A phenylalanine on one of the target's helices sits among several residues of the starting binder, with a leucine and a valine nearby and glutamates and tyrosines around them. The target is a bacterial DUF559 domain-containing protein, possibly just one domain of it, and the binder is a helical minibinder of 68 residues.

Target sequence: MTDRIFNKNKTKEKRRSLRQKETEAEKITWNRLRGRKFMELKFRRQYSIGEYIVDFYCPELNLVVEIDGLIHFRKENREYDKVRTEFINSLGIKVVRFRNKEVLEDIDTVLAKLKDYISDKR

Starting binder sequence: ESEAERRRKERHLEAYLRILRRRFPGNPELAREFRRKFEALPRRRLSLSEFFAELNRVFFEMIREARQ

This is the structural model for those sequences.
């Protein structure tokens, strides 16, 4: 009984902490992309591509930018994530991913990497 | 159903067909069966988002069965 109660509370705090970090990283990135502040490109937030929702989508470049959290810890999601990426790519849409940690530690470096990626593709 | 919606649905179909052909190259019947299921989906009773959700559900059900 005690282990169950303690374990439940600890799991809830962990889930809340992870969700807060993912939201913060996404918010930091959006604040830098919105309003054409980045390379004068328009990004859309939480955009739907078929059934899938992506973090940020640039229609002009057919480019998805995603901030990946701890979802890679779940083996049962691996097949879903692979099909999702293949589907998006099959529509001619490229996907670039950054980790939450990279955004939280140094958003300017993330944006520089994104700019280099885009410049190599243009 | 507008022409633009029909074209959009067909692009999504082709995206899934490419995945099936790549993952199951020795089983071309899967792609043909998926196309048949695509054509059987109700177009008037489903909104566009509901149509894509149902298409996605059918796709993963087919993949799961093909791996067994």
């Amino acid at each position: 009984m005690t282990d169950r109660i303690f374990n439940k509370n600890k799991t809830k705090e962990k889930r809340r902490s992870l969700r807060q970090k993912e939201t913060e990283a996404e918010k930091i990135t959006w604040n830098r992309l919105r309003g054409r502040k980045f390379m004068e490109l328009k990004f859309r937030r939480q955009y739907s591509i078929g059934e899938y929702i992506v973090d940020f989508y640039c229609p002009e470049l057919n480019l998805v930018v995603e901030i990946d959290g701890l979802i890679h810890f779940r083996k049962e999601n691996r097949e879903y994530d692979k099909v999702r990426t293949e589907f998006i790519n099959s529509l001619g849409i490229k996907v670039v991913r950054f980790r939450n940690k990279e955004v939280l530690e140094d958003i300017d470096t993330v944006l520089a990497k994104l700019k280099d990626y885009i410049s190599d593709k243009r | 159903e507008s022409e633009a919606e029909r074209r959009r649905k067909e692009r999504h179909l082709e995206a899934y067909l490419r995945i099936l052909r790549r993952r199951f190259p020795g089983n071309p019947e899967l792609a043909r069966e998926f196309r048949r299921k695509f054509e059987a989906l109700p177009r008037r009773r489903l909104s566009l988002s509901e149509f894509f959700a149902e298409l996605n559900r059918v796709f993963f059900e087919m993949i799961r069965e093909a791996r067994q």

All structures here are computed, and each binding outcome is a prediction from the modelled interface, not a measurement.

The phenylalanine is the target's Phe87. Its helical face also presents Glu79, Tyr80, Val83, Glu86, Ser90 and Leu91, while Gly50 and Glu51 lie in a neighbouring loop and Tyr52 in a strand. The binder's first helix runs along Glu86, Phe87, Ser90 and Leu91, and its fourth spans the loop, Tyr80 and Val83. Each variant is made from the current lead, initially the starting design, and compared with it.

## Variant 1: R22S

As long as R22S is included, the binder is predicted to underperform the current lead. Arg22, on the first helix, lies against the target's Glu86 and forms a salt bridge with it. Serine has neither the reach nor the charge, which may matter in this starting design. The variant gives no reliable bound model and is dropped.

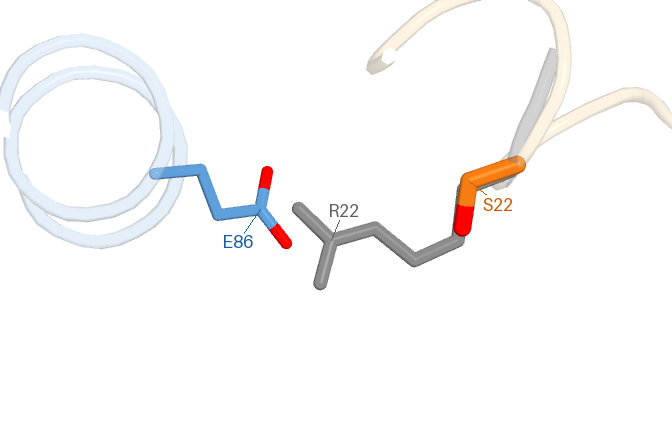
R22S overlaid on the earlier pose near the target's Glu86, with the old side chain gray, the new one orange and target residues blue. In every panel, a dashed line is a polar contact in that particular model; the text follows the consensus of the predictions, so the two can differ.

## Variant 2: N56R

Under N56R, predicted affinity for the target goes down. Asn56, on the fourth helix, rests against the target's Glu51 and hydrogen bonds to its Tyr52. Arginine might seem a natural partner for glutamate, but no dependable complex emerges, possibly because it is too long for this spot. Asn56 stays.

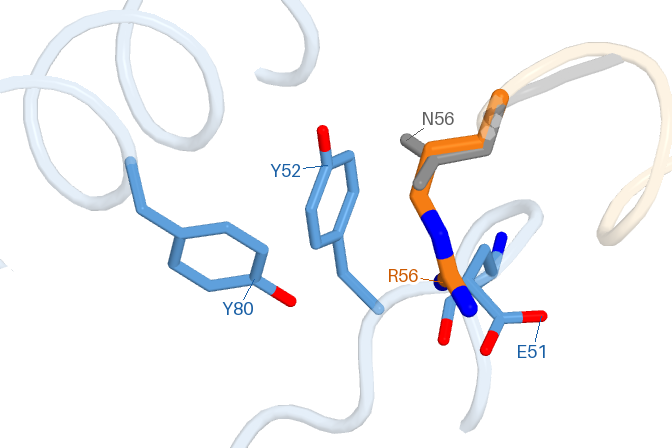
N56R overlaid on the earlier pose, with the target's Glu51, Tyr52 and Tyr80.

## Variant 3: Y16W, I19L, R23N, N56T

For Y16W, I19L, R23N and N56T together, the predicted binding outlook is negative. The mutations reshape both Tyr16 and Ile19, which touch the target's Phe87, remove the charge that pairs Arg23 with the target's Glu79 and Glu86, and put a branched side chain at position 56. The bound arrangement is uncertain and no single cause can be isolated. None is kept.

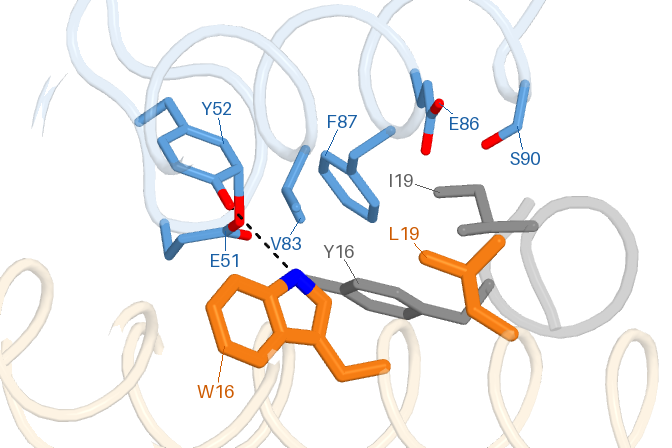
I19L and Y16W, with the target's Tyr52, Val83, Glu86 and Phe87.

## Variant 4: R11M, I19R, F59W, I63F

Combining R11M, I19R, F59W and I63F likely disfavors complex formation in the model. Ile19 covers the target's Glu86 and Phe87, and Phe59 covers its Val83, while Arg11 and Ile63 only graze its Leu91 and Glu79. A charge beside Phe87 or extra bulk on the fourth helix could be responsible, but there is no trustworthy pose to decide between them. The lead is unchanged.

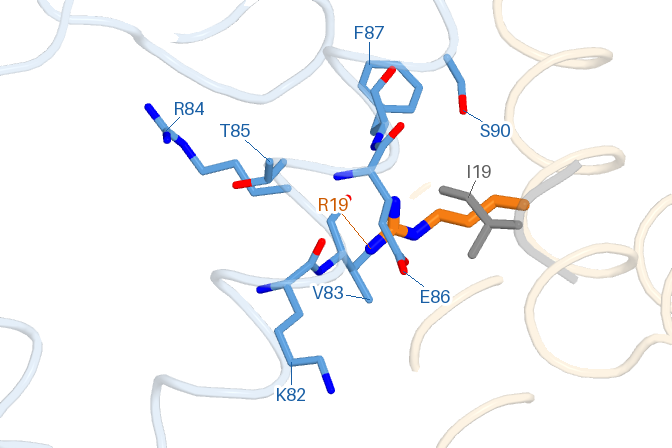
I19R overlaid on the earlier pose, with the target's Val83, Glu86, Phe87 and Ser90.

## Variant 5: R8E

The R8E variant is modelled to associate with the target more readily than the current lead. Position 8, on the first helix, makes no lasting target contact with either side chain, and Arg22 actually loses its salt bridge to the target's Glu86, so that bridge is not essential. The contacts do not explain the gain, though glutamate may ease repulsion in this arginine-rich stretch. R8E is carried forward.

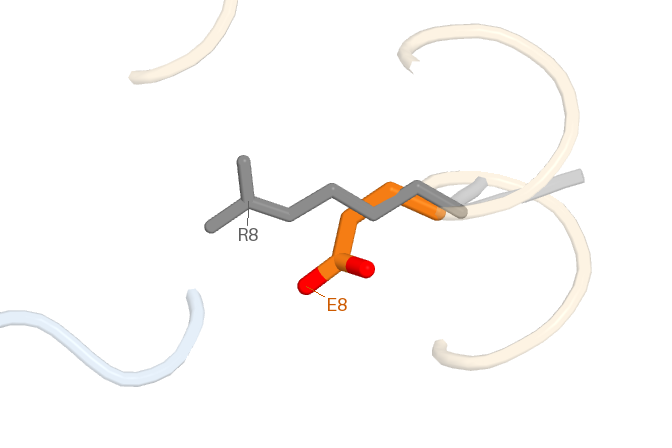
R8E, with no target residue close enough to be drawn.

## Variant 6: N56S

The N56S variant's computed affinity probably rises far above that of the current lead. Ser56 keeps asparagine's contact with the target's Glu51 and hydrogen bond to its Tyr52, and adds a hydrogen bond to Glu51. A small hydroxyl side chain seems to fit where arginine did not, perhaps letting the helix settle close to the loop. N56S joins the lead.

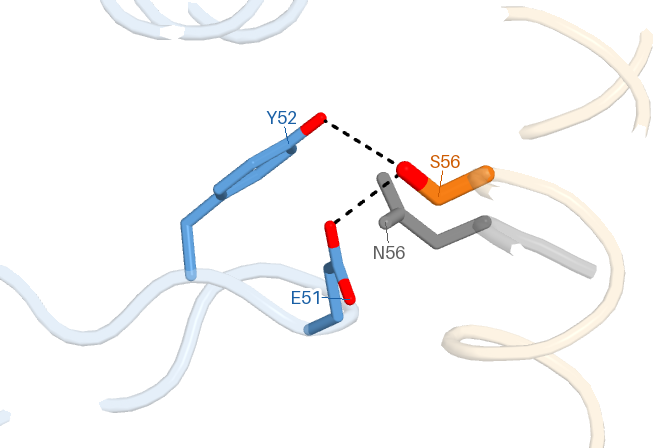
N56S, with the target's Glu51 and Tyr52.

## Variant 7: R11F, I19V, R22V, R67F

With R11F, I19V, R22V and R67F included, the binder is expected to fall far short of the current lead. Arg67, at the end of the fourth helix, now forms a salt bridge with the target's Glu79, which phenylalanine cannot do. Valine shortens Ile19 beside the target's Phe87, while Arg11 and Arg22 have little or no contact to lose. No credible complex is found, the cause stays open, and the set is discarded.

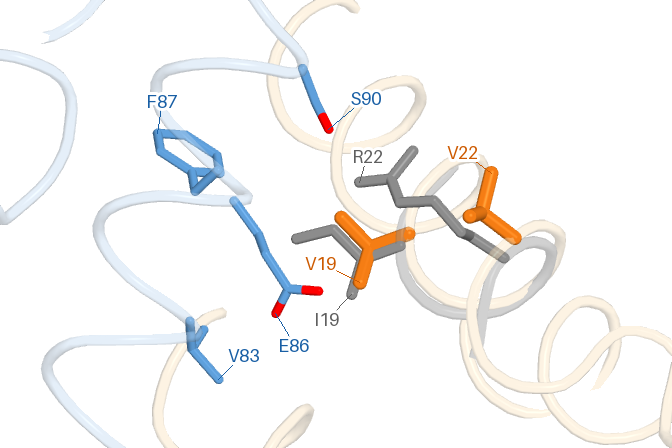
I19V and R22V overlaid on the earlier pose, with the target's Val83, Glu86, Phe87 and Ser90.

## Variant 8: I19V, F52N, A53S, F60H

Under I19V, F52N, A53S and F60H, modelled affinity goes up. His60 stays against the target's Tyr80 and Val83, giving up phenylalanine's contact with Glu79 but gaining a hydrogen bond to Tyr52. Ser53 hydrogen bonds to the target's Glu51, which alanine only brushed, and Asn52 still meets its Gly50. Val19 keeps the target's Glu86 but leaves Phe87, and the binder's His12 now reaches Leu91.

Polar side chains plausibly suit the polar region around the loop, though no mutation can claim the credit alone. All four are kept, showing that I19V, also present in variant 7, can be tolerated.

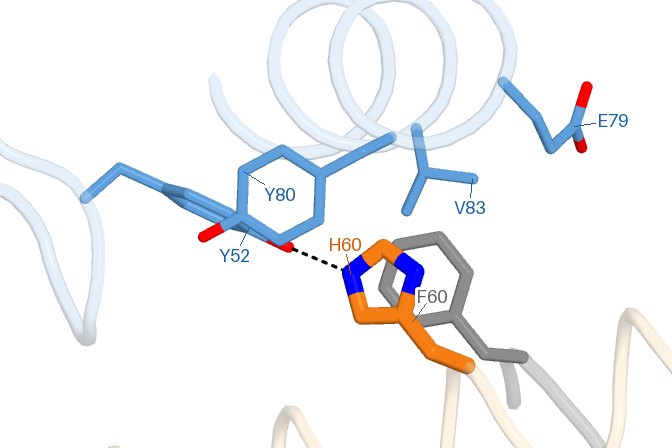
F60H, with the target's Tyr52, Glu79, Tyr80 and Val83.

## Variant 9: A15K, Y16I, R18Q, R67K

For A15K, Y16I, R18Q and R67K, the computed binding outlook is strongly negative. Ala15 nestles against the target's Phe87, Ser90 and Leu91, whereas Lys15 reaches only Ser90. Gln18 loses arginine's contact with Ser90, including the hydrogen bond to its backbone. Ile16 still touches the target's Phe87, and Lys67 preserves the salt bridge to its Glu79.

The binder shifts, pulling its His12 off Phe87 and its Asn52 off Gly50, and new contacts from Arg23, Ser53 and Leu55 do not compensate. Crowding at position 15 and the lost backbone bond are both plausible causes. The lead stands.

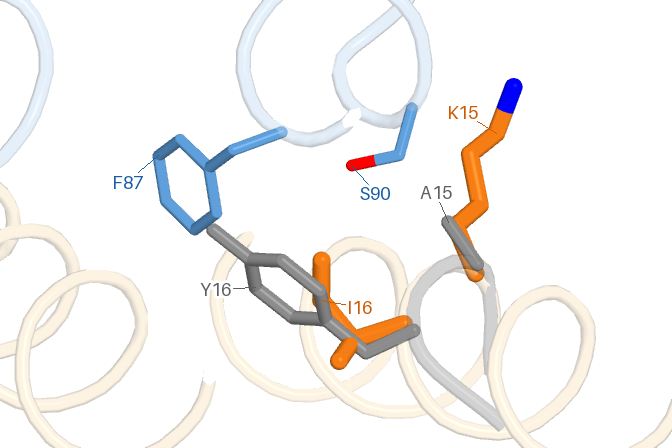
A15K and Y16I with the target's Phe87 and Ser90, the old binder overlaid on the new pose.

## Variant 10: R11H, A15K, R23H, N52L

Together, R11H, A15K, R23H and N52L are predicted to strongly disfavor complex formation. Lysine again takes Ala15's snug place, and the shorter, mostly neutral histidine replaces Arg23 between the target's Glu79 and Glu86. Arg11, now against the target's Leu91, and Asn52, against its Gly50, change too. Without a dependable pose the effects cannot be separated, and none is adopted.

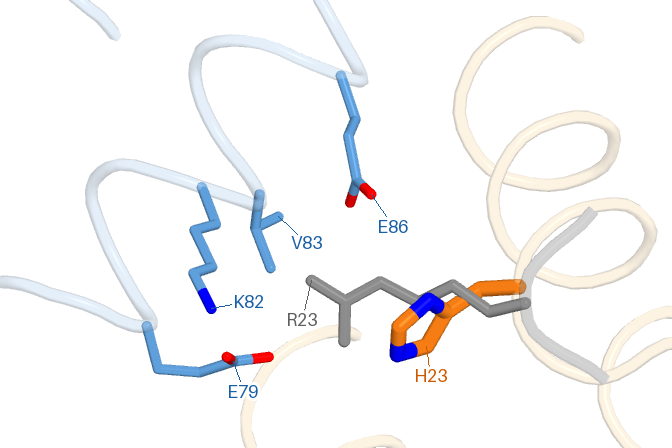
R23H overlaid on the earlier pose, with the target's Glu79, Lys82, Val83 and Glu86.

## Variant 11: R43A, S49D

The variant with R43A and S49D is predicted to associate more readily than the current lead. Neither position 43, on the third helix, nor 49, on the fourth, holds a target contact before or after. Elsewhere, the hydrogen bond to the target's Tyr52 passes from His60 to Tyr16, Asn52 meets the target's Glu51, and Ile63 settles against its Glu79. The effect looks indirect, perhaps through reduced positive charge or a small adjustment of the helices. Both mutations are carried forward.

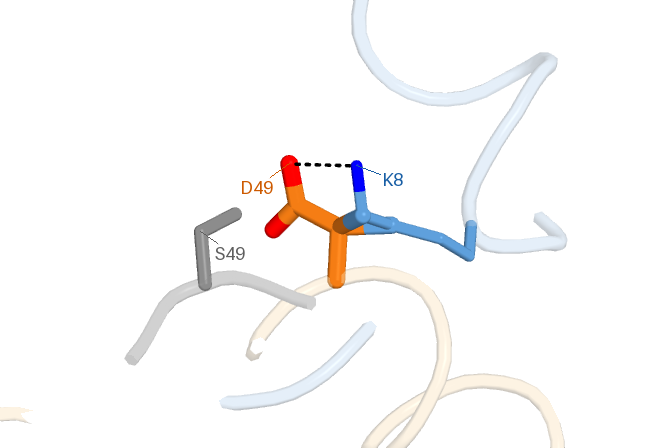
S49D, with the target's Lys8.

## Variant 12: A15G, S53D

With A15G and S53D, computed affinity probably sinks far below that of the current lead. Glycine removes the methyl group facing the target's Phe87, Ser90 and Leu91, and tends to loosen helices. Aspartate brings a negative charge near the target's Glu51, which Ser53 now only skims. Either could explain the lack of a convincing complex, and both are dropped.

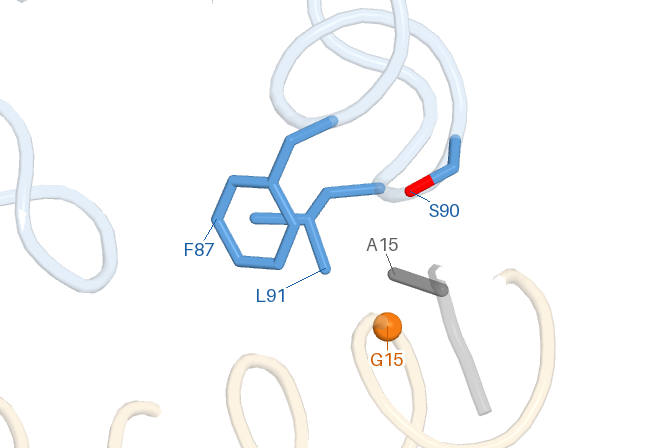
A15G, with the target's Phe87, Ser90 and Leu91.

## Variant 13: Y16R

As long as Y16R is included, the binder is expected to trail the current lead by a wide margin. Tyr16 links two parts of the target, lying against Phe87 and hydrogen bonding to Tyr52. Arginine can donate hydrogen bonds, but it lacks the ring and probably places a charge against a nonpolar surface. No reliable pose results, and Tyr16 stays.

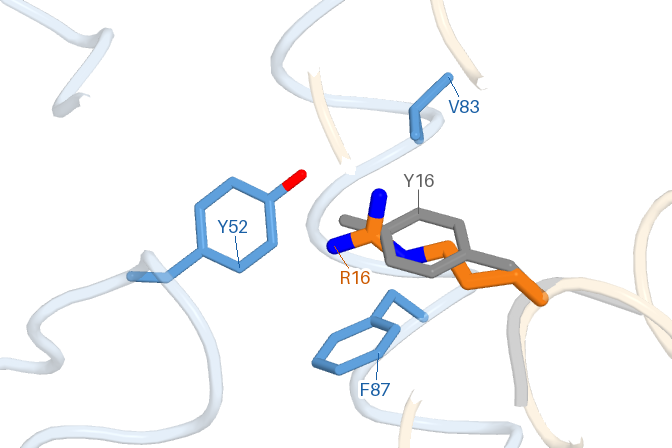
Y16R overlaid on the earlier pose, with the target's Tyr52, Val83 and Phe87.

## Variant 14: E50L

Under E50L, predicted affinity holds about steady. Neither glutamate nor leucine at this fourth-helix position keeps contact with the target, which probably explains the tolerance. The binder's Arg11 gains contact with the target's Leu91, to no clear benefit. The mutation is not kept.

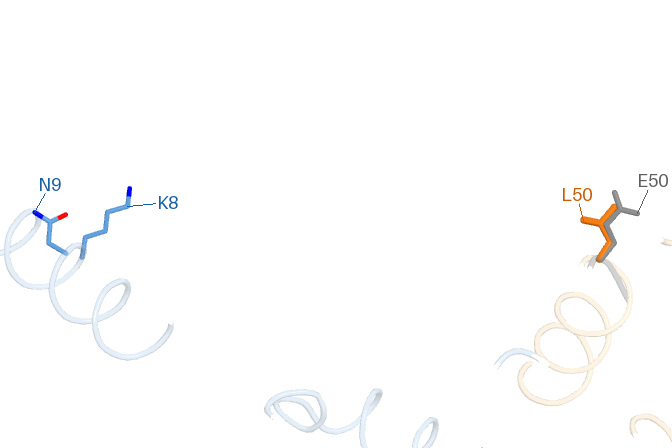
E50L, with the target's Lys8 and Asn9.

## Variant 15: H12I, S56H

For H12I with S56H, the modelled binding outlook is strongly negative. Ile12 retains the target's Phe87 but loses its Leu91. His56 touches the target's Glu51, Tyr52 and Tyr80, yet lacks serine's hydrogen bond to Glu51. Tyr16 also loses its bond to the target's Tyr52, and Asn52 leaves Glu51, while the first helix trades some contacts for others.

The bulkier ring may disturb the polar network, consistent with the other results at position 56, although H12I could contribute. Neither is retained.

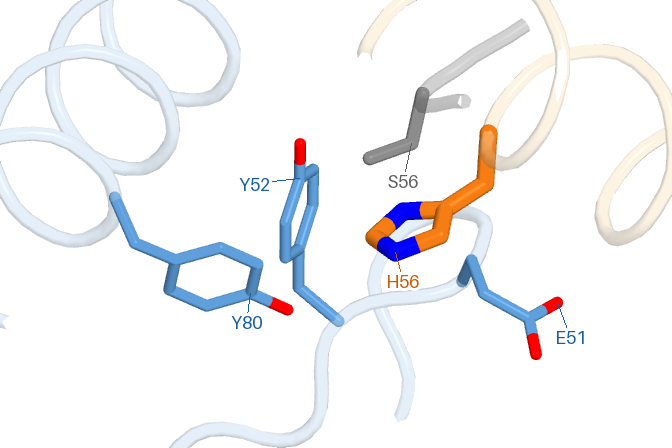
S56H, with the target's Glu51, Tyr52 and Tyr80.

## Variant 16: D49E

D49E likely leaves modelled complex formation about unaffected. The side chain grows longer but keeps its charge and still has no stable target contact, so little change is reasonable. Arg11 again meets the target's Leu91 without evident gain. Asp49 remains.

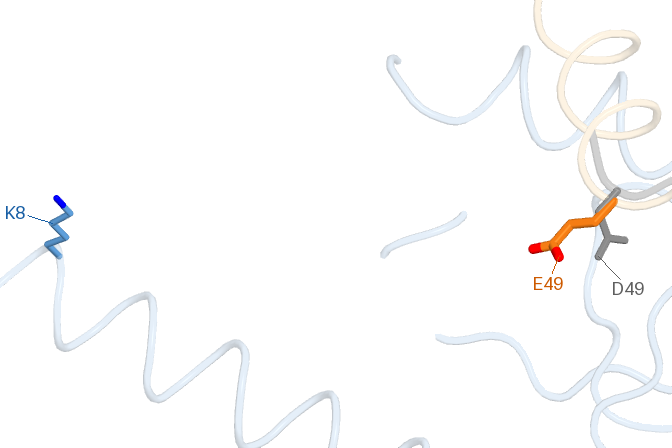
D49E, with the target's Lys8.

## Variant 17: E50L, F59Y

The variant with E50L and F59Y is computed to associate far less readily than the current lead, and its placement on the target is uncertain. E50L alone was neutral, which points to F59Y. Phe59 rests on the target's Val83, and an added hydroxyl may crowd that nonpolar contact or be buried without a partner. The pair is dropped.

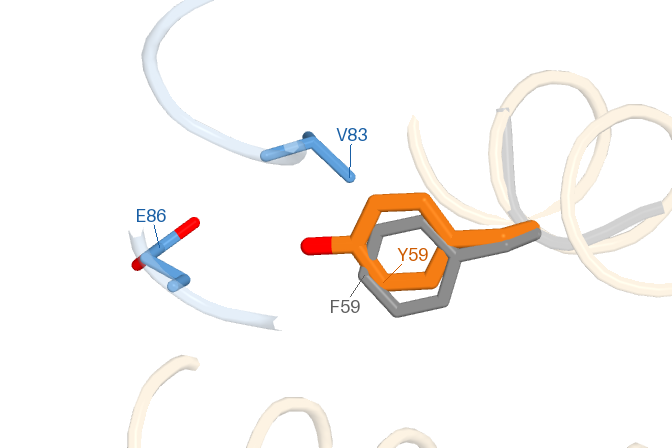
F59Y overlaid on the earlier pose, with the target's Val83 and Glu86.

## Variant 18: R11M, R18S, S53E, H60I

With R11M, R18S, S53E and H60I, predicted affinity probably falls far below that of the current lead. Serine is likely too short for Arg18's bond to the target's Ser90 backbone, Glu53 puts like charge near the target's Glu51, and isoleucine removes the ring against its Tyr80 and Val83. Arg11 has only a marginal contact to lose. No firm pose is available to apportion the loss, and the lead is unchanged.

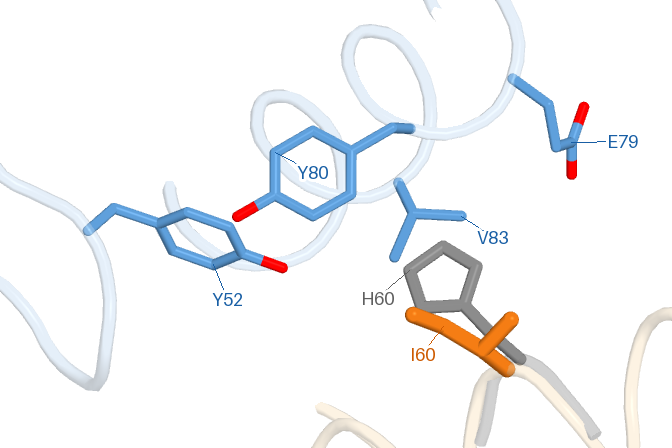
H60I overlaid on the earlier pose, with the target's Tyr52, Glu79, Tyr80 and Val83.

## Variant 19: I63R

As long as I63R is included, the binder is predicted to perform far below the current lead. Ile63 lies against the target's Glu79, so arginine might promise a salt bridge, but no well-defined complex appears. That glutamate already pairs with the binder's Arg23 and Arg67, and another long cation may crowd them. Ile63 stays.

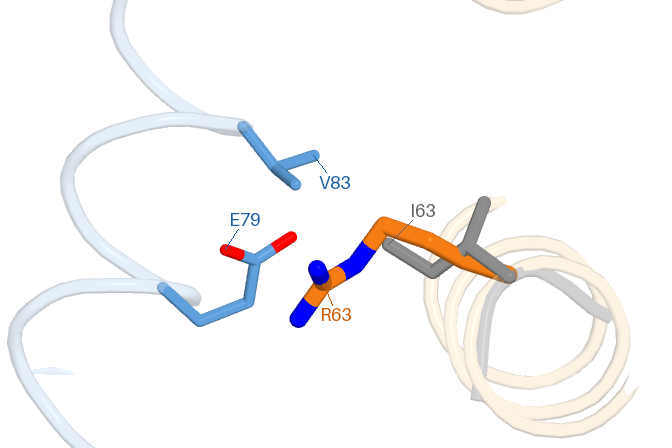
I63R overlaid on the earlier pose, with the target's Glu79 and Val83.

## What the target wants from a binder

The best design overall is variant 11, which carries R8E, I19V, R43A, S49D, F52N, A53S, N56S and F60H. It is predicted to bind far better than the starting design, with a confidently modelled interface.

Final binder sequence: ESEAERREKERHLEAYLRVLRRRFPGNPELAREFRRKFEALPARRLSLDEFNSELSRVFHEMIREARQ

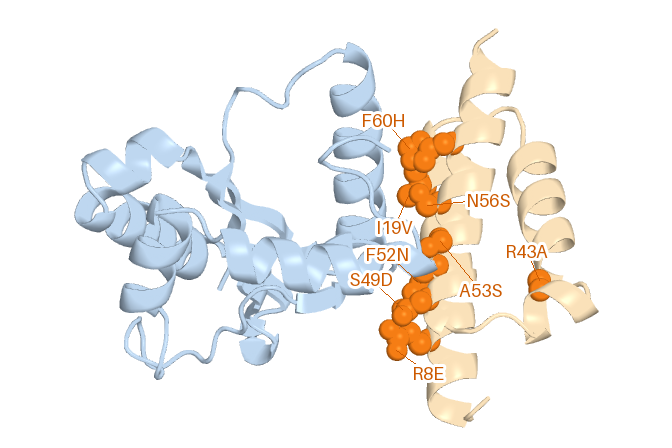
The whole final complex, with the target pale blue, the binder pale orange and side chains that differ from the start as orange spheres.

Around the target's Phe87 and Leu91, the predictions favor close cover from the binder's His12, a small Ala15 and an aromatic Tyr16 that also bonds to the target's Tyr52. Over the target's Val83 and Tyr80, they favor rings, with Phe59 on Val83 and His60 on both. At the target's Glu51 they favor a small hydrogen-bond donor, Ser56, the largest gain traced to a single mutation, with Asn52 alongside.

Long basic side chains hold the edges: Arg18 at the target's Ser90 backbone, Arg23 at Glu79 and Glu86, and Arg67 at Glu79. Compact nonpolar Val19 and Ile63 lie against those glutamates. Support for positions 12, 15, 18, 19, 23, 52, 60 and 67 is less certain, since they changed only in combinations. Away from the interface, the mutations kept all reduce the binder's net positive charge, although the contacts do not establish why that might help.

The predictions argue against arginine at binder positions 16, 56 and 63, tyrosine at 59 and, more tentatively, lysine or glycine at 15 and an acid at 53. A nearby target glutamate is not reason enough to add an arginine, because the side chain also has to fit.